# Shaping a minibinder against an aromatic and basic surface

A surface that mixes aromatic rings with lysine and arginine poses an awkward chemical problem: a binder has to cover the nonpolar parts without leaving buried polar groups short of partners. The site studied here, on a transcriptional repressor from Synergistota, was of this kind.

The target sequence, possibly a single domain of the protein, was: MSALDRLFTERGVRPTPLRREVLALLYEADRPLTWKEAFARLSPSGVNKVSLYRTFSLLEEKGLVHKVLGADGAWHYCAHPLERPGCPGNHAHFLCLQCGRMTCLVEQAIPTVDLPEGYAVEGKQLLAYGRCPSCSETQG

The starting minibinder, 77 residues long, was: QSEILSLEELERLLAEIKEAIDYLKRSGRYEGLDEFEEGLADLKEFVKRHPNDEAERFDLSEVIREFLQDVKKAVRQ

Modelled complex:
């Protein structure tokens, strides 16, 4: 059984060609992608936007993918590292405001947040933003 | 982009898609119809699941507009 097939089996997801392709893309990208970036890479294979969006929604629901709201106002999607402990997306991200690329800071766990009684936490994220090394080098 | 479509505007586009799908049914044109119906059902759920998620509504606007064009293309054929 391939590593991807094991991931799907563990989360109760039937593997389809599109689901395999999307998850593989996110692992190969080694960084979060917007669905539009993913569509651009997959559109030569004939995928349509509805099918892709449904796939991202399913994979996120099943915990194979997590999403981060960037300071650019867009959702970015990243594959969950299955061999690591913790909740999906429990690490910081960095958004470059110059080039728009997002980086996973996998060594930067999100701190525990102590909330007053009565709050129900459904998610948390930690986003840093600014200029990436590549864009900082071009500035001089 | 100065406009993020409201839930009401997105629901109007979804209703237009439903009308186009209903036309295909009445015309006896069943090729691909199940996929259109499943897509419509999913898009309806996505529009309403997080009503304050503007980033999702912006993304869904593009997805829904393309889906409507796809169904309309099927109607014209």
């Amino acid at each position: 059984m391939s590593a991807l097939d094991r991931l799907f089996t563990e989360r109760g997801v039937r593997p389809t060609p599109l689901r395999r392709e999307v998850l593989a893309l996110l692992y190969e990208a080694d960084r979060p992608l917007t669905w539009k970036e993913a569509f651009a890479r997959l559109s030569p294979s004939g995928v349509n936007k509805v099918s892709l969006y449904r796939t991202f929604s399913l994979l996120e629901e099943k915990g194979l993918v997590h999403k981060v709201l960037g300071a650019d106002g867009a959702w970015h999607y990243c594959a969950h590292p299955l061999e690591r402990p913790g909740c999906p997306g429990n690490h910081a991200h960095f958004l470059c405001l110059q080039c728009g690329r997002m980086t996973c800071l996998v060594e930067q766990a999100i701190p525990t947040v102590d909330l007053p009684e009565g709050y129900a936490v459904e998610g948390k994220q930690l986003l840093a933003y600014g200029r990436c090394p590549s864009c900082s080098e071009t500035q001089g | 982009q100065s406009e993020i479509l409201s839930l009401e505007e997105l629901e109007r586009l979804l209703a237009e898609i439903k009308e186009a799908i209903d036309y295909l049914k009445r015309s006896g044109r069943y090729e691909g119809l199940d996929e259109f119906e499943e897509g419509l059902a999913d898009l309806k759920e996505f529009v309403k699941r997080h009503p304050n998620d503007e980033a999702e509504r912006f993304d869904l606007s593009e997805v829904i507009r393309e889906f409507l064009q796809d169904v309309k293309k099927a109607v014209r054929q």

The target presented Trp35, Lys36, Lys49, Val50, Tyr53, Arg54 and Ser57 on helices, and Ala74 and Trp75 on a strand. The binder met them with its second and third helices and the connecting loop. All swaps were made in the binder, and each variant was compared with the parent sequence, meaning the best design up to that point. Structures and binding outcomes alike were computed, and none was tested by experiment.

## The polar contacts of helices 2 and 3

Swapping Asp42 to Gln, Arg49 to His and Asp53 to Met was predicted to weaken binding. On helix 2, Gln42 lay against target Val50 and Arg54 without the aspartate's salt bridge to Arg54, and His49 lost the hydrogen bond to target Ser57. In the loop, Met53 still touched target Trp75 but no longer hydrogen-bonded to it. These polar losses probably contributed, although contacts along helix 3 also shifted.

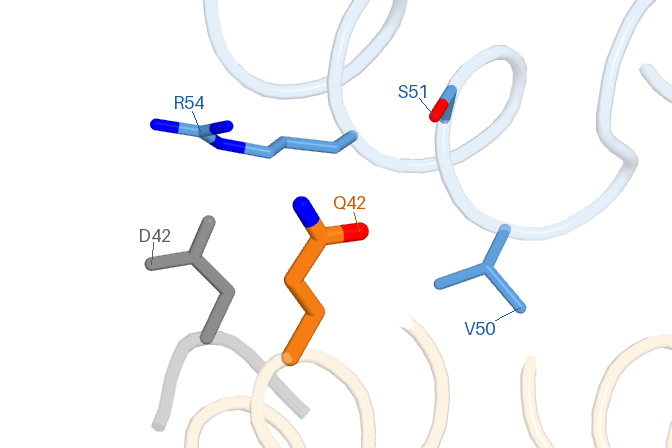
Asp42 to Gln beside target Val50, Ser51 and Arg54, with the old side chain gray, the new one orange and target residues blue. Only one of the repeated predictions is pictured each time, with dashes for its possible hydrogen bonds; the description keeps to bonds found in a majority of the models.

The modelled consequence of Glu56 to Lys, Asp59 to Leu and Glu66 to Leu was greatly weakened binding. In the parent, these helix 3 carboxylates had bonded to target Tyr53, Trp35 and Lys49, respectively. The variant could not be placed reliably, perhaps because so much negative charge had been withdrawn from opposite a basic surface.

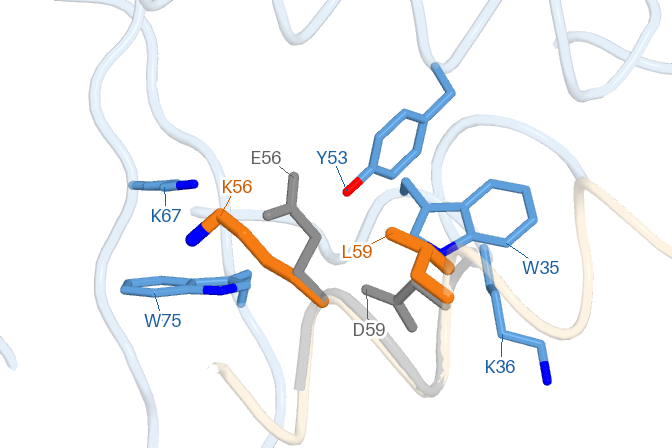
Glu56 to Lys and Asp59 to Leu, laid onto the parent's pose near target Trp35, Tyr53 and Lys67.

The expected effect on affinity of Glu62 to Asn was detrimental. From helix 3, the glutamate had rested on target Trp35 and formed a salt bridge with Lys36. Asparagine made no lasting contact, which suggested that a shorter, neutral side chain could not engage these partners.

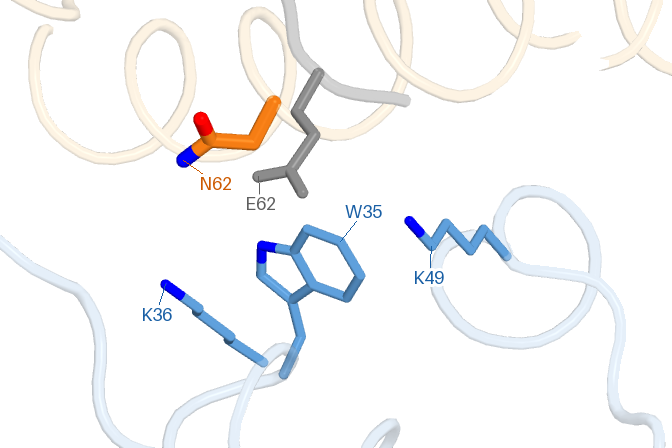
Glu62 to Asn beside target Trp35, Lys36 and Lys49.

Asp59 to Tyr weakened binding in the model. The ring stayed against target Trp35 and Tyr53, but the hydrogen bond to Trp35 disappeared, and binder Glu62, one turn away, lost its hold on target Trp35 and Lys36. A new salt bridge from binder Glu56 to target Lys67 apparently did not compensate.

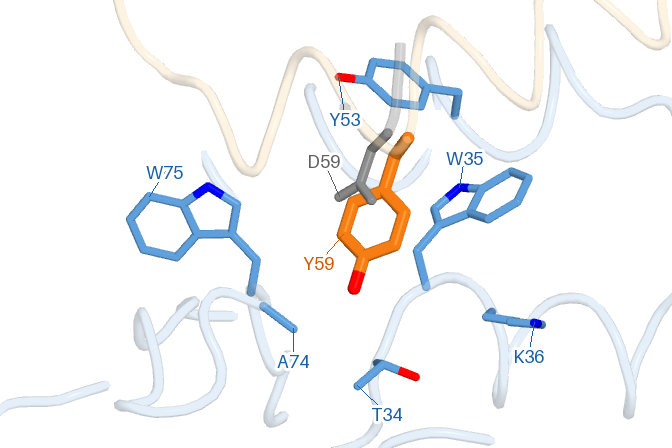
Asp59 to Tyr among target Trp35, Lys36, Tyr53 and Trp75.

## The connecting loop and the nonpolar centre

The predicted consequence of Asp53 to Asn, Ala55 to Leu and Glu66 to Gly was weakened binding. Asn53 let go of target Trp75, while Leu55, early in helix 3, met target Leu69 in place of Ala74 and Trp75. Gly66 gave up the salt bridge to target Lys49. Withdrawal from the tryptophan was a plausible cause, though no swap was isolated.

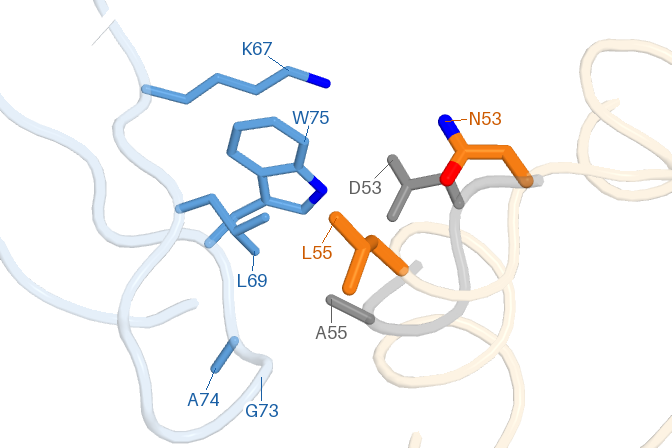
Ala55 to Leu and Asp53 to Asn near target Leu69, Ala74 and Trp75.

The computed effect on affinity of Leu43 to Tyr was severely detrimental. This helix 2 leucine had only grazed target Val50, and the variant yielded no dependable complex, so the contacts did not explain the loss. The larger, more polar ring may have disturbed the binder's own packing.

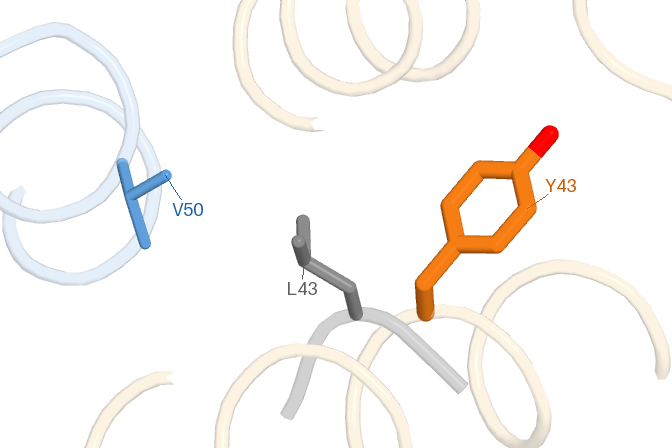
Leu43 to Tyr, superimposed on the parent's pose beside target Val50.

Together, Pro51 to Lys, Asp59 to Glu and Glu66 to Gly were predicted to weaken binding greatly. The loop proline had made no stable target contact, whereas the acids had engaged target Trp35, Tyr53 and Lys49. With the variant's placement uncertain, a loosened loop could not be distinguished from disrupted helix 3 contacts.

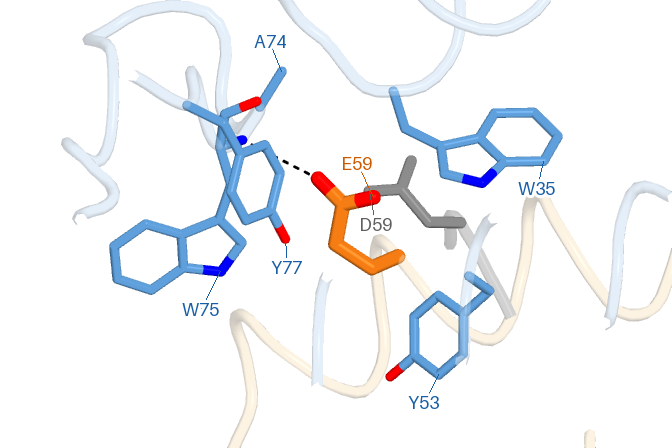
Asp59 to Glu near target Trp35, Tyr53, Trp75 and Tyr77.

The consequence of Asp59 to Leu alone was weaker predicted binding. Leucine, like tyrosine before it, lay against target Trp35 and Tyr53 without the hydrogen bond, and binder Glu62 again slipped off that tryptophan. Binder Glu56 gained bonds to target Lys67 and Trp75. Despite its aromatic neighbours, position 59 seemed to suit a small polar residue.

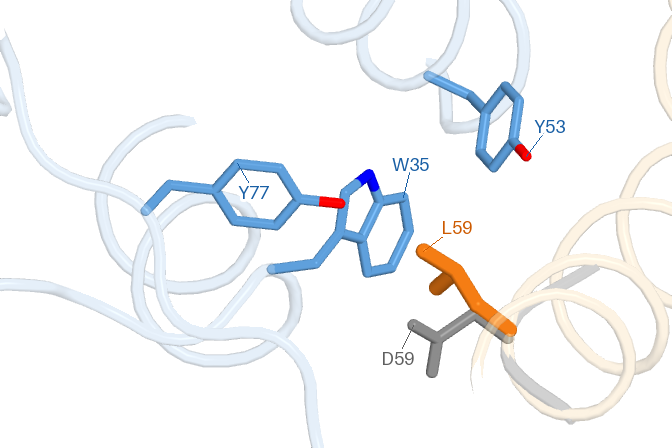
Asp59 to Leu beside target Trp35, Tyr53 and Tyr77.

For Gly39 to Met, Glu56 to Tyr and Phe67 to Tyr, the expected effect on affinity was strongly detrimental. In the parent, Gly39 of helix 2 had skimmed target Val50 and Arg54, Glu56 had hydrogen-bonded to target Tyr53, and Phe67 of helix 3 had covered target Val50. Every swap added bulk, so crowding was possible, but no trustworthy arrangement emerged to show it.

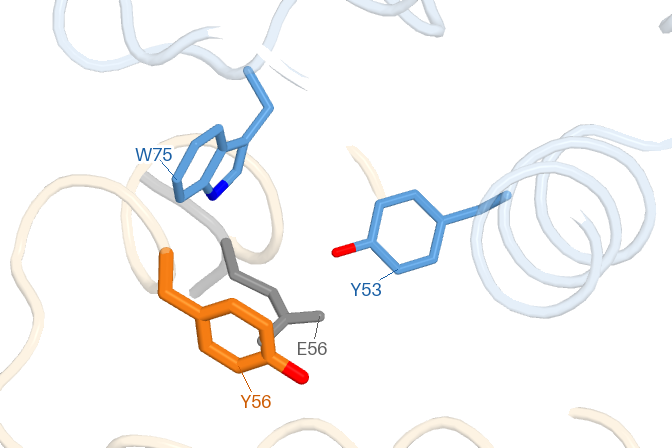
Glu56 to Tyr beside target Tyr53 and Trp75.

Swapping Asp53 to Tyr, Asp59 to Val and Leu60 to Val sharply weakened modelled binding. The new tyrosine touched target Leu69 and Trp75, Val59 touched target Trp35, and Val60 kept the leucine's contact with target Tyr53, but the aspartates' hydrogen bonds were gone. Binder Phe46 also left target Tyr53 and Arg54, and binder Arg49 released target Ser57, suggesting that the disturbance had spread to helix 2.

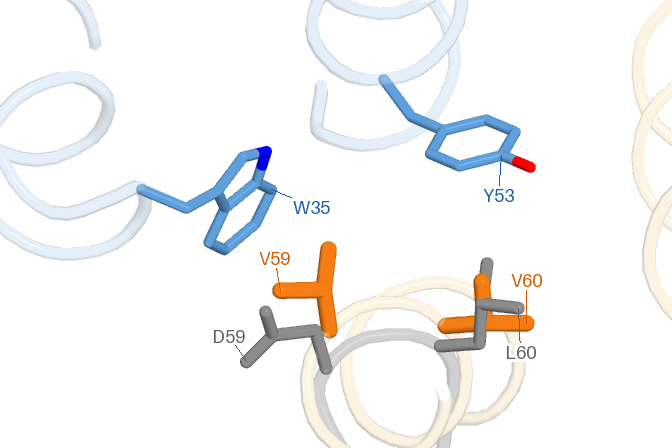
Asp59 to Val and Leu60 to Val against target Trp35 and Tyr53.

## The flanks of the site, at target Arg54 and Trp75

The predicted consequence of Glu38 to Gln, Asp42 to Ser and Glu66 to Gly was strengthened binding. On helix 2, residue 38 remained at the fringe of target Arg54, while Ser42 stayed against that arginine with a hydrogen bond in place of the salt bridge. Gly66 lost the ion pair with target Lys49, as did binder Glu62 with target Lys36. The contacts offered no clear reason for the gain, and no single swap could be credited. This variant became the parent sequence.

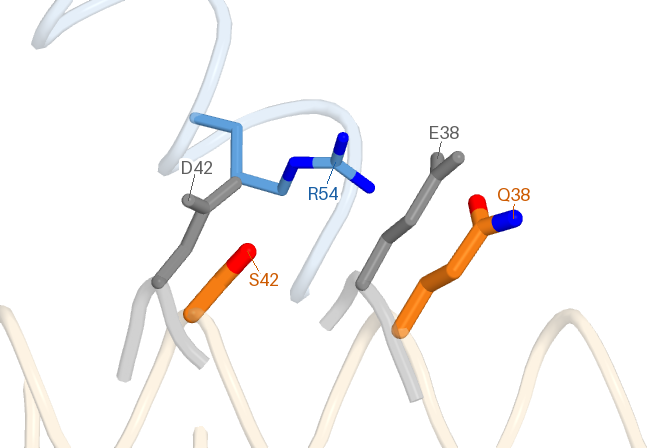
Asp42 to Ser and Glu38 to Gln beside target Arg54.

The modelled effect on affinity of Ser42 to Asp, Ala55 to Pro and Asp59 to Glu was detrimental. Asp42 restored the salt bridge to target Arg54, and Pro55 traded target Ala74 for Leu69. Asp59 had made only glancing contact in this parent, whereas Glu59 reached target Trp35 and Trp75 and hydrogen-bonded to Tyr77. Salt bridges also formed elsewhere, but binder Asp53 lost its grip on target Trp75, which may have outweighed these additions.

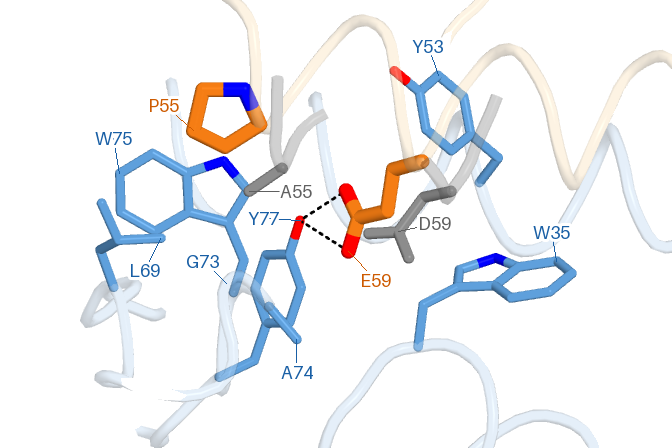
Ala55 to Pro and Asp59 to Glu among target Trp35, Leu69, Trp75 and Tyr77.

Arg49 to Asp, Ala55 to Tyr and Asp59 to Val were computed to weaken binding severely. The parent's Arg49 had hydrogen-bonded to target Ser57, and its Ala55 had nestled against target Ala74 and Trp75. No credible binding mode was found. Aspartate may have been too short for the first role, or tyrosine too large for the second.

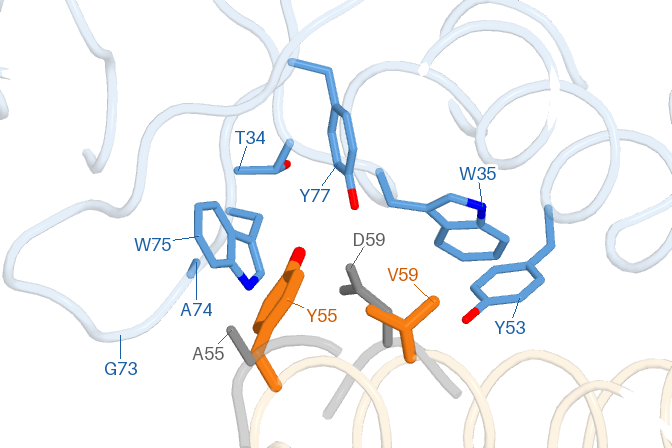
Ala55 to Tyr and Asp59 to Val near target Trp35, Tyr53, Ala74 and Trp75.

## Helix 3, from the target's strand to its helices

The expected consequence of Phe58 to Arg was strengthened binding. The phenylalanine had had no consistent partner on the target, but arginine hydrogen-bonded to the backbone of target Gly73, and binder Asp59 settled against target Tyr53. A long, flexible donor is well suited to reaching a backbone carbonyl, which probably explained the benefit of this isolated swap. Arg58 was carried into the parent sequence.

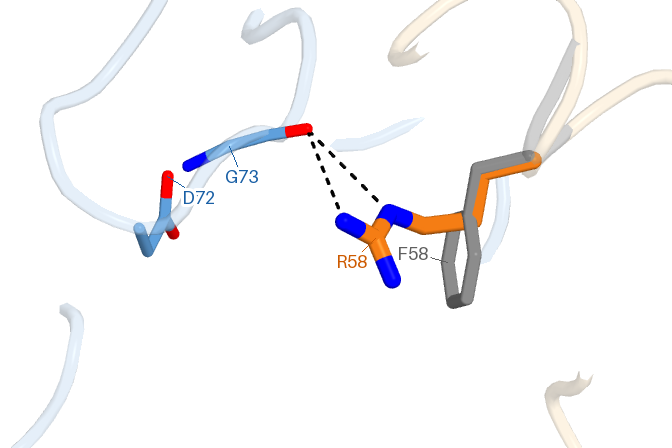
Phe58 to Arg beside target Asp72 and Gly73.

The predicted effect on affinity of Ala55 to Lys, Arg58 to Glu and Glu62 to Leu was highly detrimental. Lys55 moved from target Ala74 and Trp75 to Leu69 and Gly73. Glu58 lost the backbone hydrogen bond and paired with target Lys36, which in this parent had again been bridged by binder Glu62. Leu62 retained only target Trp35. Binder Asp53 also ceased to rest on target Trp75, pointing to a poorer fit along the strand.

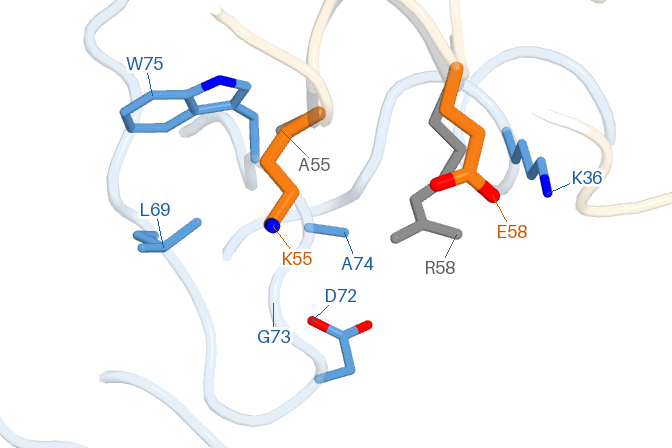
Ala55 to Lys and Arg58 to Glu near target Lys36, Leu69, Gly73 and Trp75.

Swapping Leu43 to Trp, Ala55 to Trp and Glu56 to Thr greatly weakened predicted binding. In the parent, Leu43 sat against target Val50, Ala55 lay on the strand, and Glu56 bonded to target Tyr53. The variant had no well-defined position, conceivably because the indoles did not fit or threonine could not reach the tyrosine.

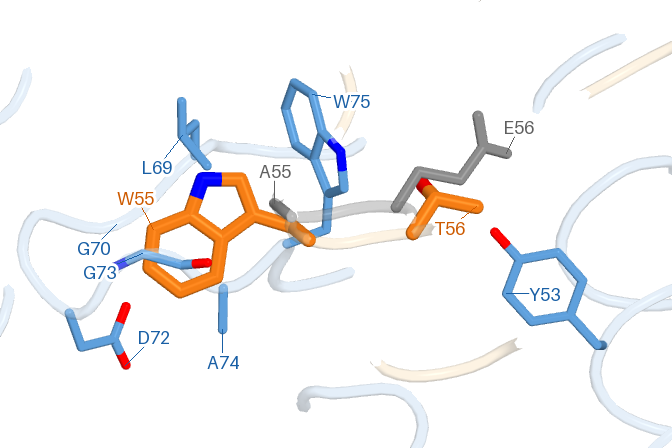
Ala55 to Trp and Glu56 to Thr, laid onto the parent's pose near target Tyr53, Leu69, Ala74 and Trp75.

The computed consequence of Ser2 to Thr, Glu56 to Phe and Val63 to Ala was much weaker binding. Ser2, near the binder's amino terminus, had not engaged the target steadily, whereas Val63 had been seated among target Trp35, Lys49, Val50 and Tyr53. Alanine would fill less of that space, and Phe56 could not keep the hydrogen bond to target Tyr53, but the modelled complex was too uncertain to confirm either explanation.

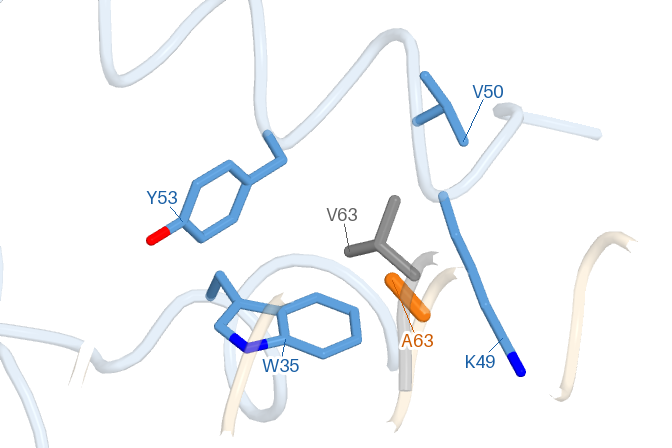
Val63 to Ala among target Trp35, Lys49, Val50 and Tyr53.

## The interface as a whole

The best design carried Glu38 to Gln, Asp42 to Ser, Phe58 to Arg and Glu66 to Gly. Its interface was modelled with confidence, and it was predicted to bind far better than the starting design.

Its sequence was: QSEILSLEELERLLAEIKEAIDYLKRSGRYEGLDEFEQGLASLKEFVKRHPNDEAERRDLSEVIRGFLQDVKKAVRQ

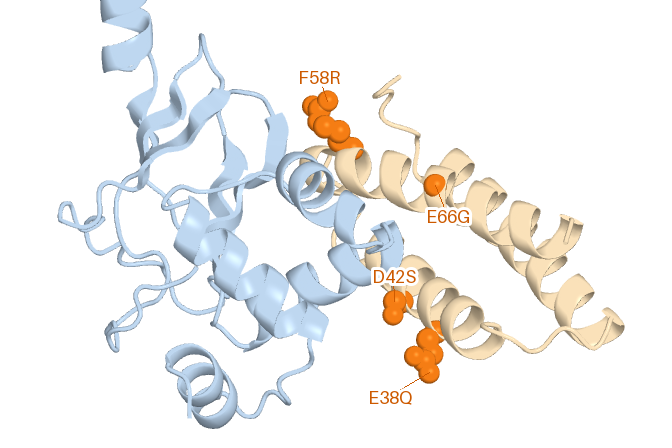
The final complex, with the target pale blue, the binder pale orange and side chains that differ from the start as orange spheres.

The predictions favoured a nonpolar centre in which binder Phe46, Leu60 and Val63 surrounded target Tyr53, while binder Leu43, Val63 and Phe67 covered target Val50. A small residue, Ala55, suited the spot against target Ala74 and Trp75. Around this centre, the preferred design placed polar side chains of suitable reach: binder Ser42 to target Arg54, Arg49 to Ser57, His50 to Glu122, Asp53 to Trp75, Glu56 to Tyr53, Arg58 to the Gly73 backbone, and Glu62 to Lys36.

Single swaps gave the firmest guidance, supporting leucine at binder position 43, arginine at 58, a short aspartate at 59 and a longer glutamate at 62. The other preferences rested on combined swaps or on modelled contacts alone. The predictions argued against large aromatics at 43, 55 and 56, and against hydrophobic replacements for the acids at 53 and 59. They did not favour accumulating salt bridges for their own sake, since the best design did without those at positions 42 and 66.